Q: The target is a bacterial DinB-like domain-containing protein: MNPTTLDALADFPRQLEAQFAAVPDGYARWTPDDWTGMPSEHFSPLGQLCHVRDIEIDGYHVRLRRMLDEDRPLLVSVDGDALALARRYDDAYASDVLAAFRAARRETLDLVSRLTPEQFARTGEFEGYGPLTVRGLIHYLCSHDQQHLAGMQWLLGKIDAARYAR

The starting design is an 88-residue minibinder: MTMREHLRELVAKHRGIDEVTGLVMAPEFARQFKALHRKLFKEFVEENAGEEVESPDNRPGSPRVAREYRVAMYREVIALHAEQEAAK

A model of the two together, with the target as the first chain:
Amino acid sequence: MNPTTLDALADFPRQLEAQFAAVPDGYARWTPDDWTGMPSEHFSPLGQLCHVRDIEIDGYHVRLRRMLDEDRPLLVSVDGDALALARRYDDAYASDVLAAFRAARRETLDLVSRLTPEQFARTGEFEGYGPLTVRGLIHYLCSHDQQHLAGMQWLLGKIDAARYAR
Amino acid sequence: MTMREHLRELVAKHRGIDEVTGLVMAPEFARQFKALHRKLFKEFVEENAGEEVESPDNRPGSPRVAREYRVAMYREVIALHAEQEAAK
């Protein structure tokens, strides 16, 4: 497995927390009137945290387990809007969400550190992405991390404009 | 049938799932919901094709409207599930 990818996965919780900490007081649940150009799902800064937590636990943990335990599974997408509504993201506490995410990412990194070359090469199919290996799935997790870091920066830019660029 | 009537039937098919998060995550429900959304949204677009709107993003067939329609459907699912659980 590429060491730069593993380093990025390990550092992502710190980056996510740091970017959320830059959100001005009162803006954790803020959303723009227009989402054109948003690189990630259309959630407030707090919703971004909740989504990343849930995709780790209900998405990538499940996907990794299935790729290791099943022969050529068909991995499914998670509907983020459904989860956001069912789990009431607007009622979340950011510190609890970030703590849950850090714990979930540690589990991911511990699992990945124990994978054999044969396990990395196991195959399946991912809805929307096509055929993949376990190694490819881990690259897609890293890609998802970067998408949401970009989304947080996009939101920070929109919040700054709303506050100062009248 | 109305959107709500369709969704009531769908939720009733999954009466054995007590928690709404478990319902929306269930593979069978997710598949059936996706098919229903596709059908109903197509009908919605056809019924509203001639409406004037201020912005292209507000046209009936736009990605923004498609997402809003799907979110509205999920809100109804959550409400209907709560009604069904309360009746037990």

How does it sit on the target?

A: Binder helix 2 lays Val20, Thr21, Val24 and Met25 against target Val78, Ala82, Leu83, Ala86 and Arg87. Binder helix 4 meets target Asp79 and Asp81 with arginines and covers target Leu85, while binder Lys34 pairs with target Glu127. All structures and effects on binding here are computed, not measured.

Q: Binder Asp57 lies in a loop near the like charge of target Asp34. Up, down, or flat: how does D57A affect binding?

A: Flat, by prediction. Ala57 makes no steady target contact, and relieving the repulsion seems to matter little. The parent sequence, the best design so far, stays as it is.

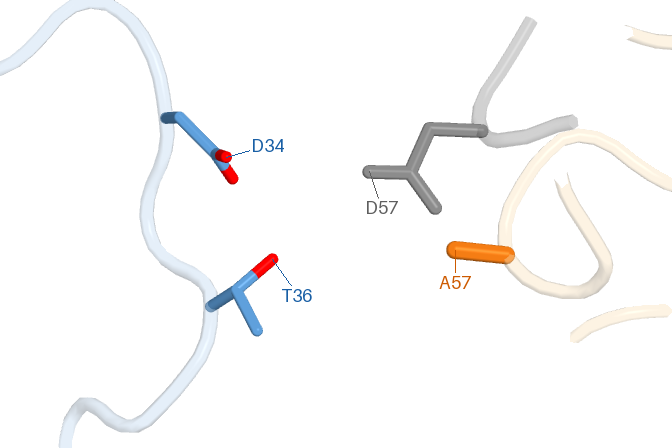
D57A near target Asp34 and Thr36, with the old side chain gray, the new one orange and target residues blue. Only one of the repeated predictions is pictured each time, with dashes for its possible hydrogen bonds; the text goes by what most predictions agree on, which may be fewer bonds.

Q: Binder Arg70, on helix 4, forms salt bridges with target Asp79 and Asp81. Does R70K enhance binding?

A: Yes, it enhances predicted binding. Lys70 keeps the bridges and also packs against Asp81, so its slimmer tip may fit this acidic patch better. R70K joins the parent sequence.

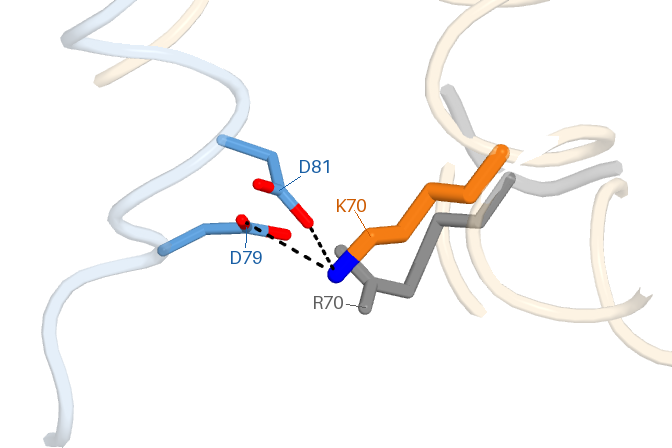
R70K beside target Asp79 and Asp81.

Q: Binder Met25 rests on target Val78 and Leu83. What does M25Q do to binding?

A: Nothing notable; modelled binding holds steady. Gln25 touches only Leu83, while binder Thr21 gains contact with target Ala86, perhaps compensating. Met25 stays.

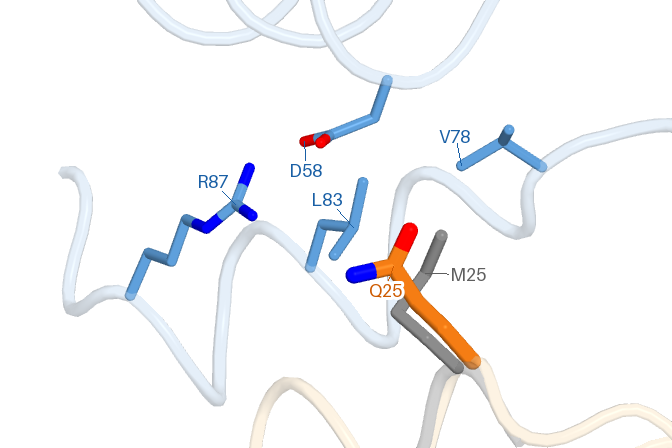
M25Q among target Asp58, Val78, Leu83 and Arg87.

Q: Binder Lys70 now bridges target Asp79 and Asp81. What happens in the K70I variant?

A: Predicted binding drops sharply, and the binder cannot be placed with confidence. There are no reliable contacts to inspect, but isoleucine presumably leaves the aspartates without their charged partner.

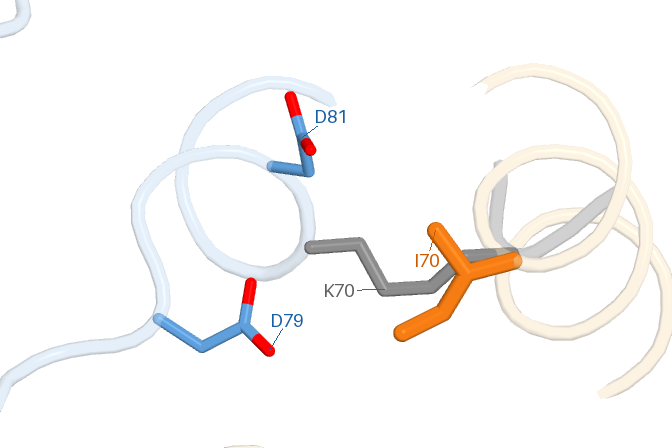
K70I with target Asp79 and Asp81.

Q: K70H replaces the same bridging lysine. Up, down, or flat?

A: Down, in the predictions. His70 hydrogen-bonds to target Asp79 but forms no salt bridge, and binder Met25 loses target Val78. A shorter, mostly neutral side chain is probably a poor substitute for a full charge. Lys70 stays.

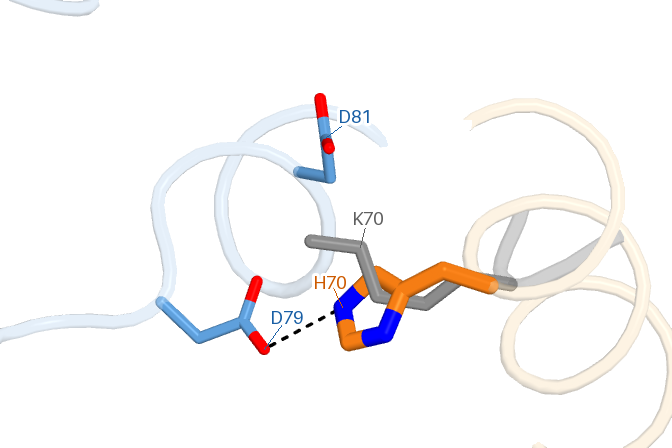
K70H next to target Asp79 and Asp81.

Q: In the binder's loops, Gly16 has no steady target contact and Asp57 sits near target Asp34. Does G16E with D57A enhance binding?

A: Yes, the pair is predicted to enhance it, and both enter the parent sequence. Neither new residue holds on to the target, so contacts don't explain the gain. D57A alone was flat, but that was before R70K, and G16E has no variant of its own, so the credit goes to the pair.

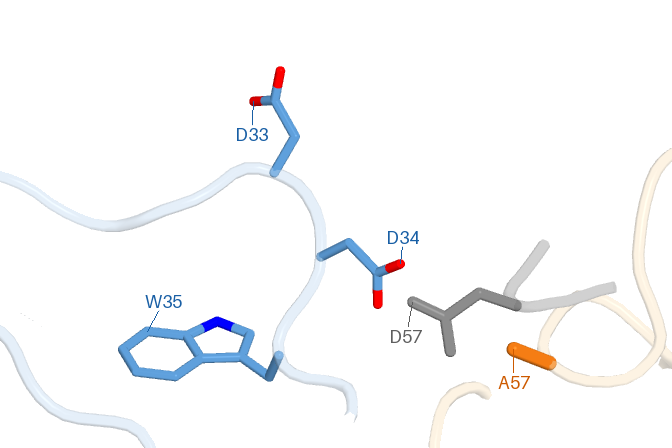
D57A near target Asp33, Asp34 and Trp35.

Q: Binder Arg15 is another loop residue with no lasting target contact. What does R15P do?

A: It greatly weakens computed binding. Pro15 stays clear of the target too, but helix 2 packs differently: binder Val24 and Met25 lose their partners, while binder Val20, Thr21 and Leu23 pick up target Arg87, Leu83 and Ala82, respectively. Proline's rigid backbone may reshape the loop and shift the helix. Arg15 is kept.

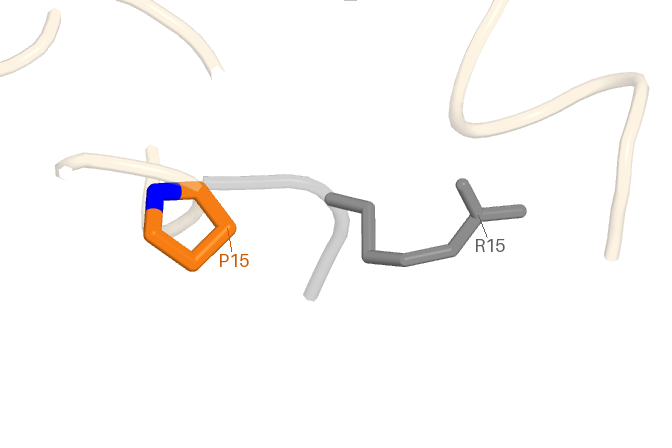
R15P, with no target residue close enough to draw.

Q: Binder Arg67, on helix 4, leans on target His42, hydrogen-bonds to its backbone and forms a salt bridge with target Asp81. What happens with R67E?

A: Binding is expected to fall steeply. Glu67 loses those interactions and brings a negative charge near Asp81, which probably repels it. Arg67 remains.

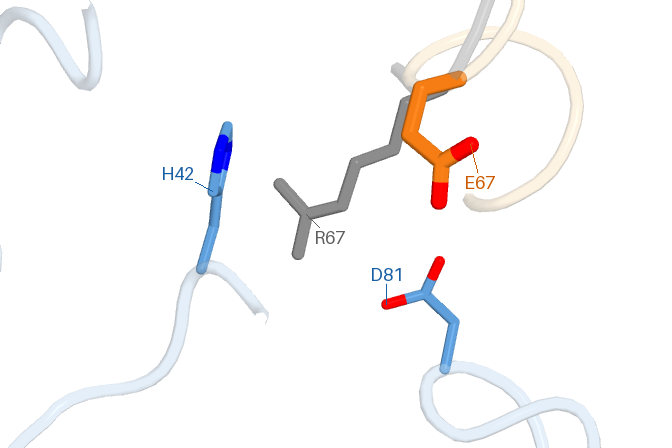
R67E beside target His42 and Asp81.

Q: Back to binder Met25, against target Val78 and Leu83. Is M25Y up, down, or flat?

A: Far down, as modelled. Tyr25 keeps those partners and adds packing and a hydrogen bond with target Asp58, so the contacts alone don't account for the loss. The rigid ring may be too bulky where flexible methionine or glutamine fits. The parent sequence is unchanged.

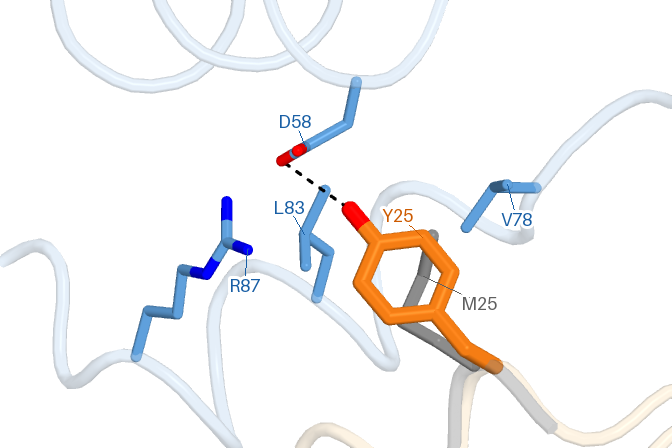
M25Y among target Asp58, Val78, Leu83 and Arg87.

Q: Binder Val24, on helix 2, touches target Ala82, and binder Val71, on helix 4, touches target Asp81. Does V24R with V71K enhance binding?

A: No, it greatly reduces predicted binding, and no dependable arrangement of the complex emerges. Long, charged side chains may not fit where compact valines sat, though either substitution could be responsible. Both valines stay.

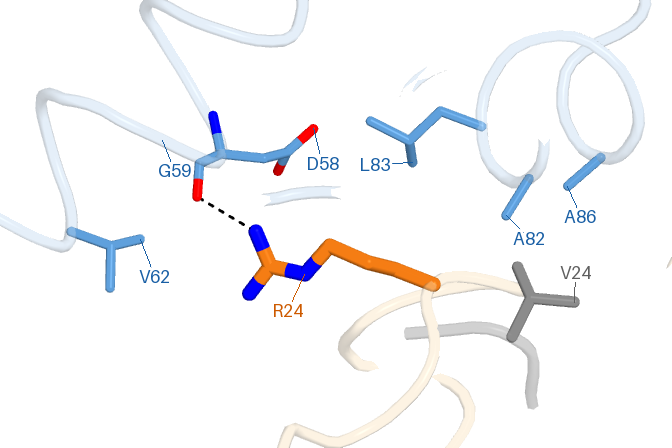
V24R with nearby target residues, including Asp58, Ala82, Leu83 and Ala86.

Q: Binder Ile78, on helix 4, lies against target Leu85. What does I78V do?

A: It weakens modelled binding. Val78 still reaches Leu85, and binder Tyr74 gains contact with target Asp81, but the smaller side chain may cover the leucine less well. Ile78 is retained.

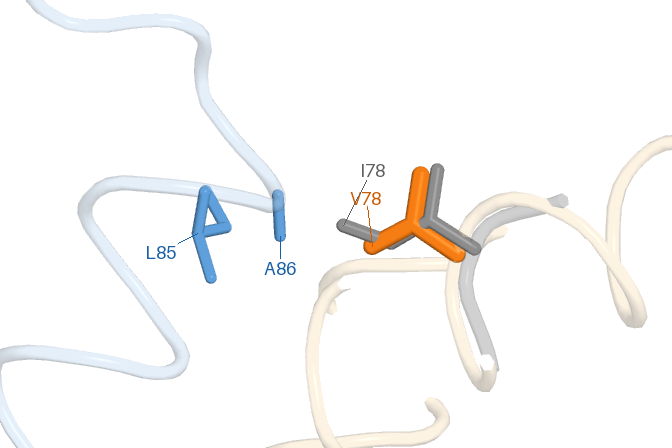
I78V beside target Leu85 and Ala86.

Q: Binder Thr21, on helix 2, rests against target Arg87. What happens in the T21Y variant?

A: Computed binding goes down a long way. Tyr21 hydrogen-bonds to target Asp58 and touches target Leu83, Ala86 and Arg87. The added contacts don't explain the drop, though the ring may crowd this face of the helix. Thr21 stays.

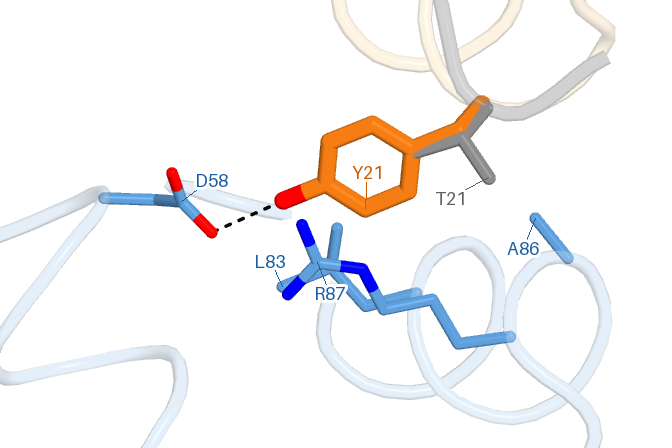
T21Y among target Asp58, Leu83, Ala86 and Arg87.

Q: Binder Tyr74, on helix 4, hydrogen-bonds to target Asp79 and packs against it and target Ala82. Is Y74I up, down, or flat?

A: Flat, by prediction. Ile74 gives up the hydrogen bond and settles against target Asp81, Ala82 and Leu85, packing that may offset the loss. The parent sequence keeps Tyr74.

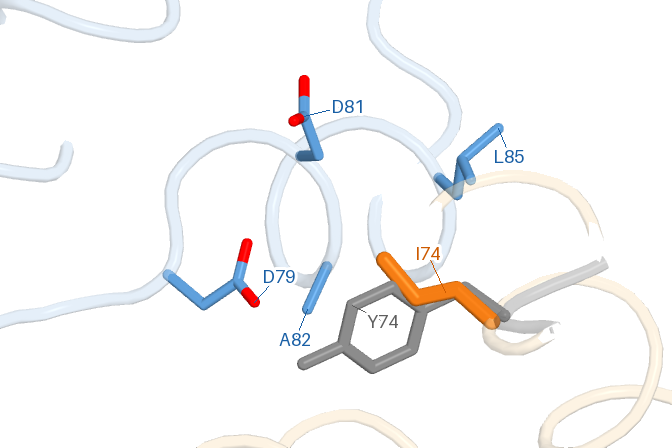
Y74I with target Asp79, Asp81, Ala82 and Leu85.

Q: Binder Arg64, on helix 4, hydrogen-bonds to the backbone of target Asp33. Does R64Q enhance binding?

A: Yes, predicted binding improves. Gln64 keeps that bond, adds another to the backbone of target Trp35 and packs against that residue. Binder Arg67 and Tyr74 also gain packing with target Asp81 and Leu85, respectively. The shorter amide, able to donate and accept hydrogen bonds, may let the helix sit more snugly. R64Q is carried forward.

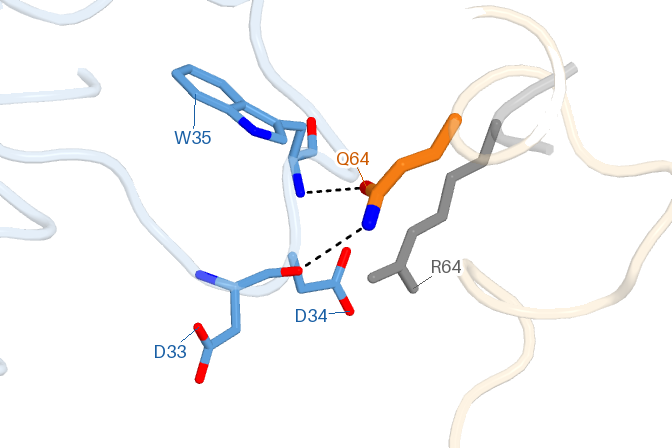
R64Q beside target Asp33, Asp34 and Trp35.

Q: In this parent sequence, binder Arg67 packs against target His42 and Asp81, with its hydrogen bond and salt bridge intact. What does R67E do here?

A: It weakens predicted binding, though by less than before. Glu67 touches and hydrogen-bonds to His42, but still sits near Asp81, probably trading attraction for repulsion. Arg67 stays.

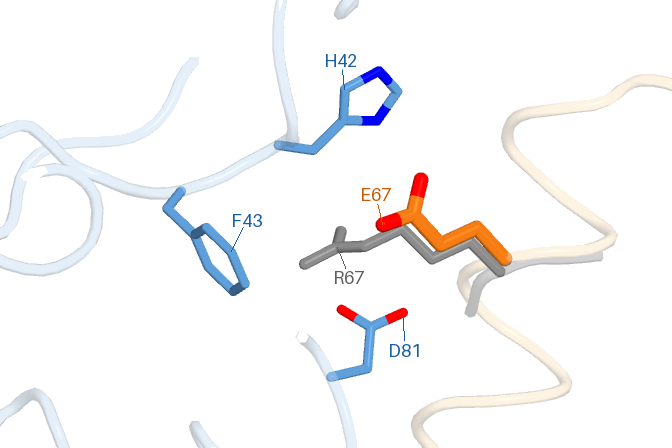
R67E with target His42, Phe43 and Asp81.

Q: Which design comes out best overall?

A: The one carrying G16E, D57A, R64Q and R70K. It is predicted to bind far better than the start, with a confidently modelled interface. Its sequence is: MTMREHLRELVAKHREIDEVTGLVMAPEFARQFKALHRKLFKEFVEENAGEEVESPANRPGSPQVAREYKVAMYREVIALHAEQEAAK

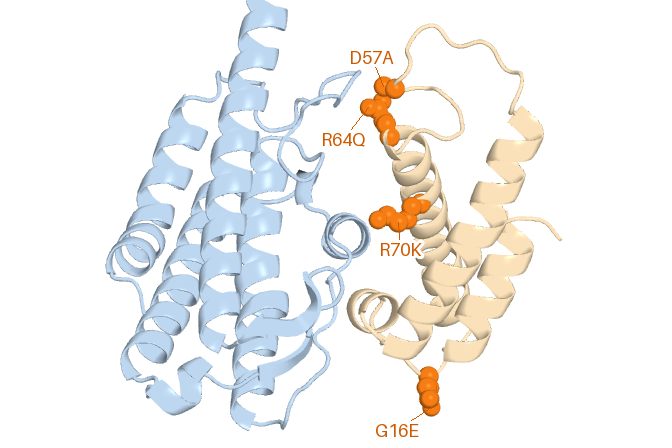
The final complex, with the target pale blue, the binder pale orange and side chains that differ from the start as orange spheres.

Q: What does this target want from a binder?

A: The predictions favor positive charge facing target Asp79 and Asp81: arginine at binder position 67 and, at 70, lysine ahead of arginine. They also favor glutamine at binder position 64, against the backbone of target Asp33 and Trp35.

Around those polar contacts, they favor moderately sized, mostly nonpolar side chains. Binder Val20, Val24 and Met25 cover target Ala86, Ala82, Val78 and Leu83, while binder Val71, Tyr74, Arg75 and Ile78 gather around target Leu85. The binder tolerates glutamine at 25 and isoleucine at 74, and its loops benefit from Glu16 and Ala57 together, for no evident reason.

The predictions argue against giving the binder an acid at 67, an uncharged residue at 70, tyrosine at 21 or 25, long charged residues at 24 and 71 together, the smaller valine at 78, or proline at 15. Matching charge and size appears to matter more than adding contacts.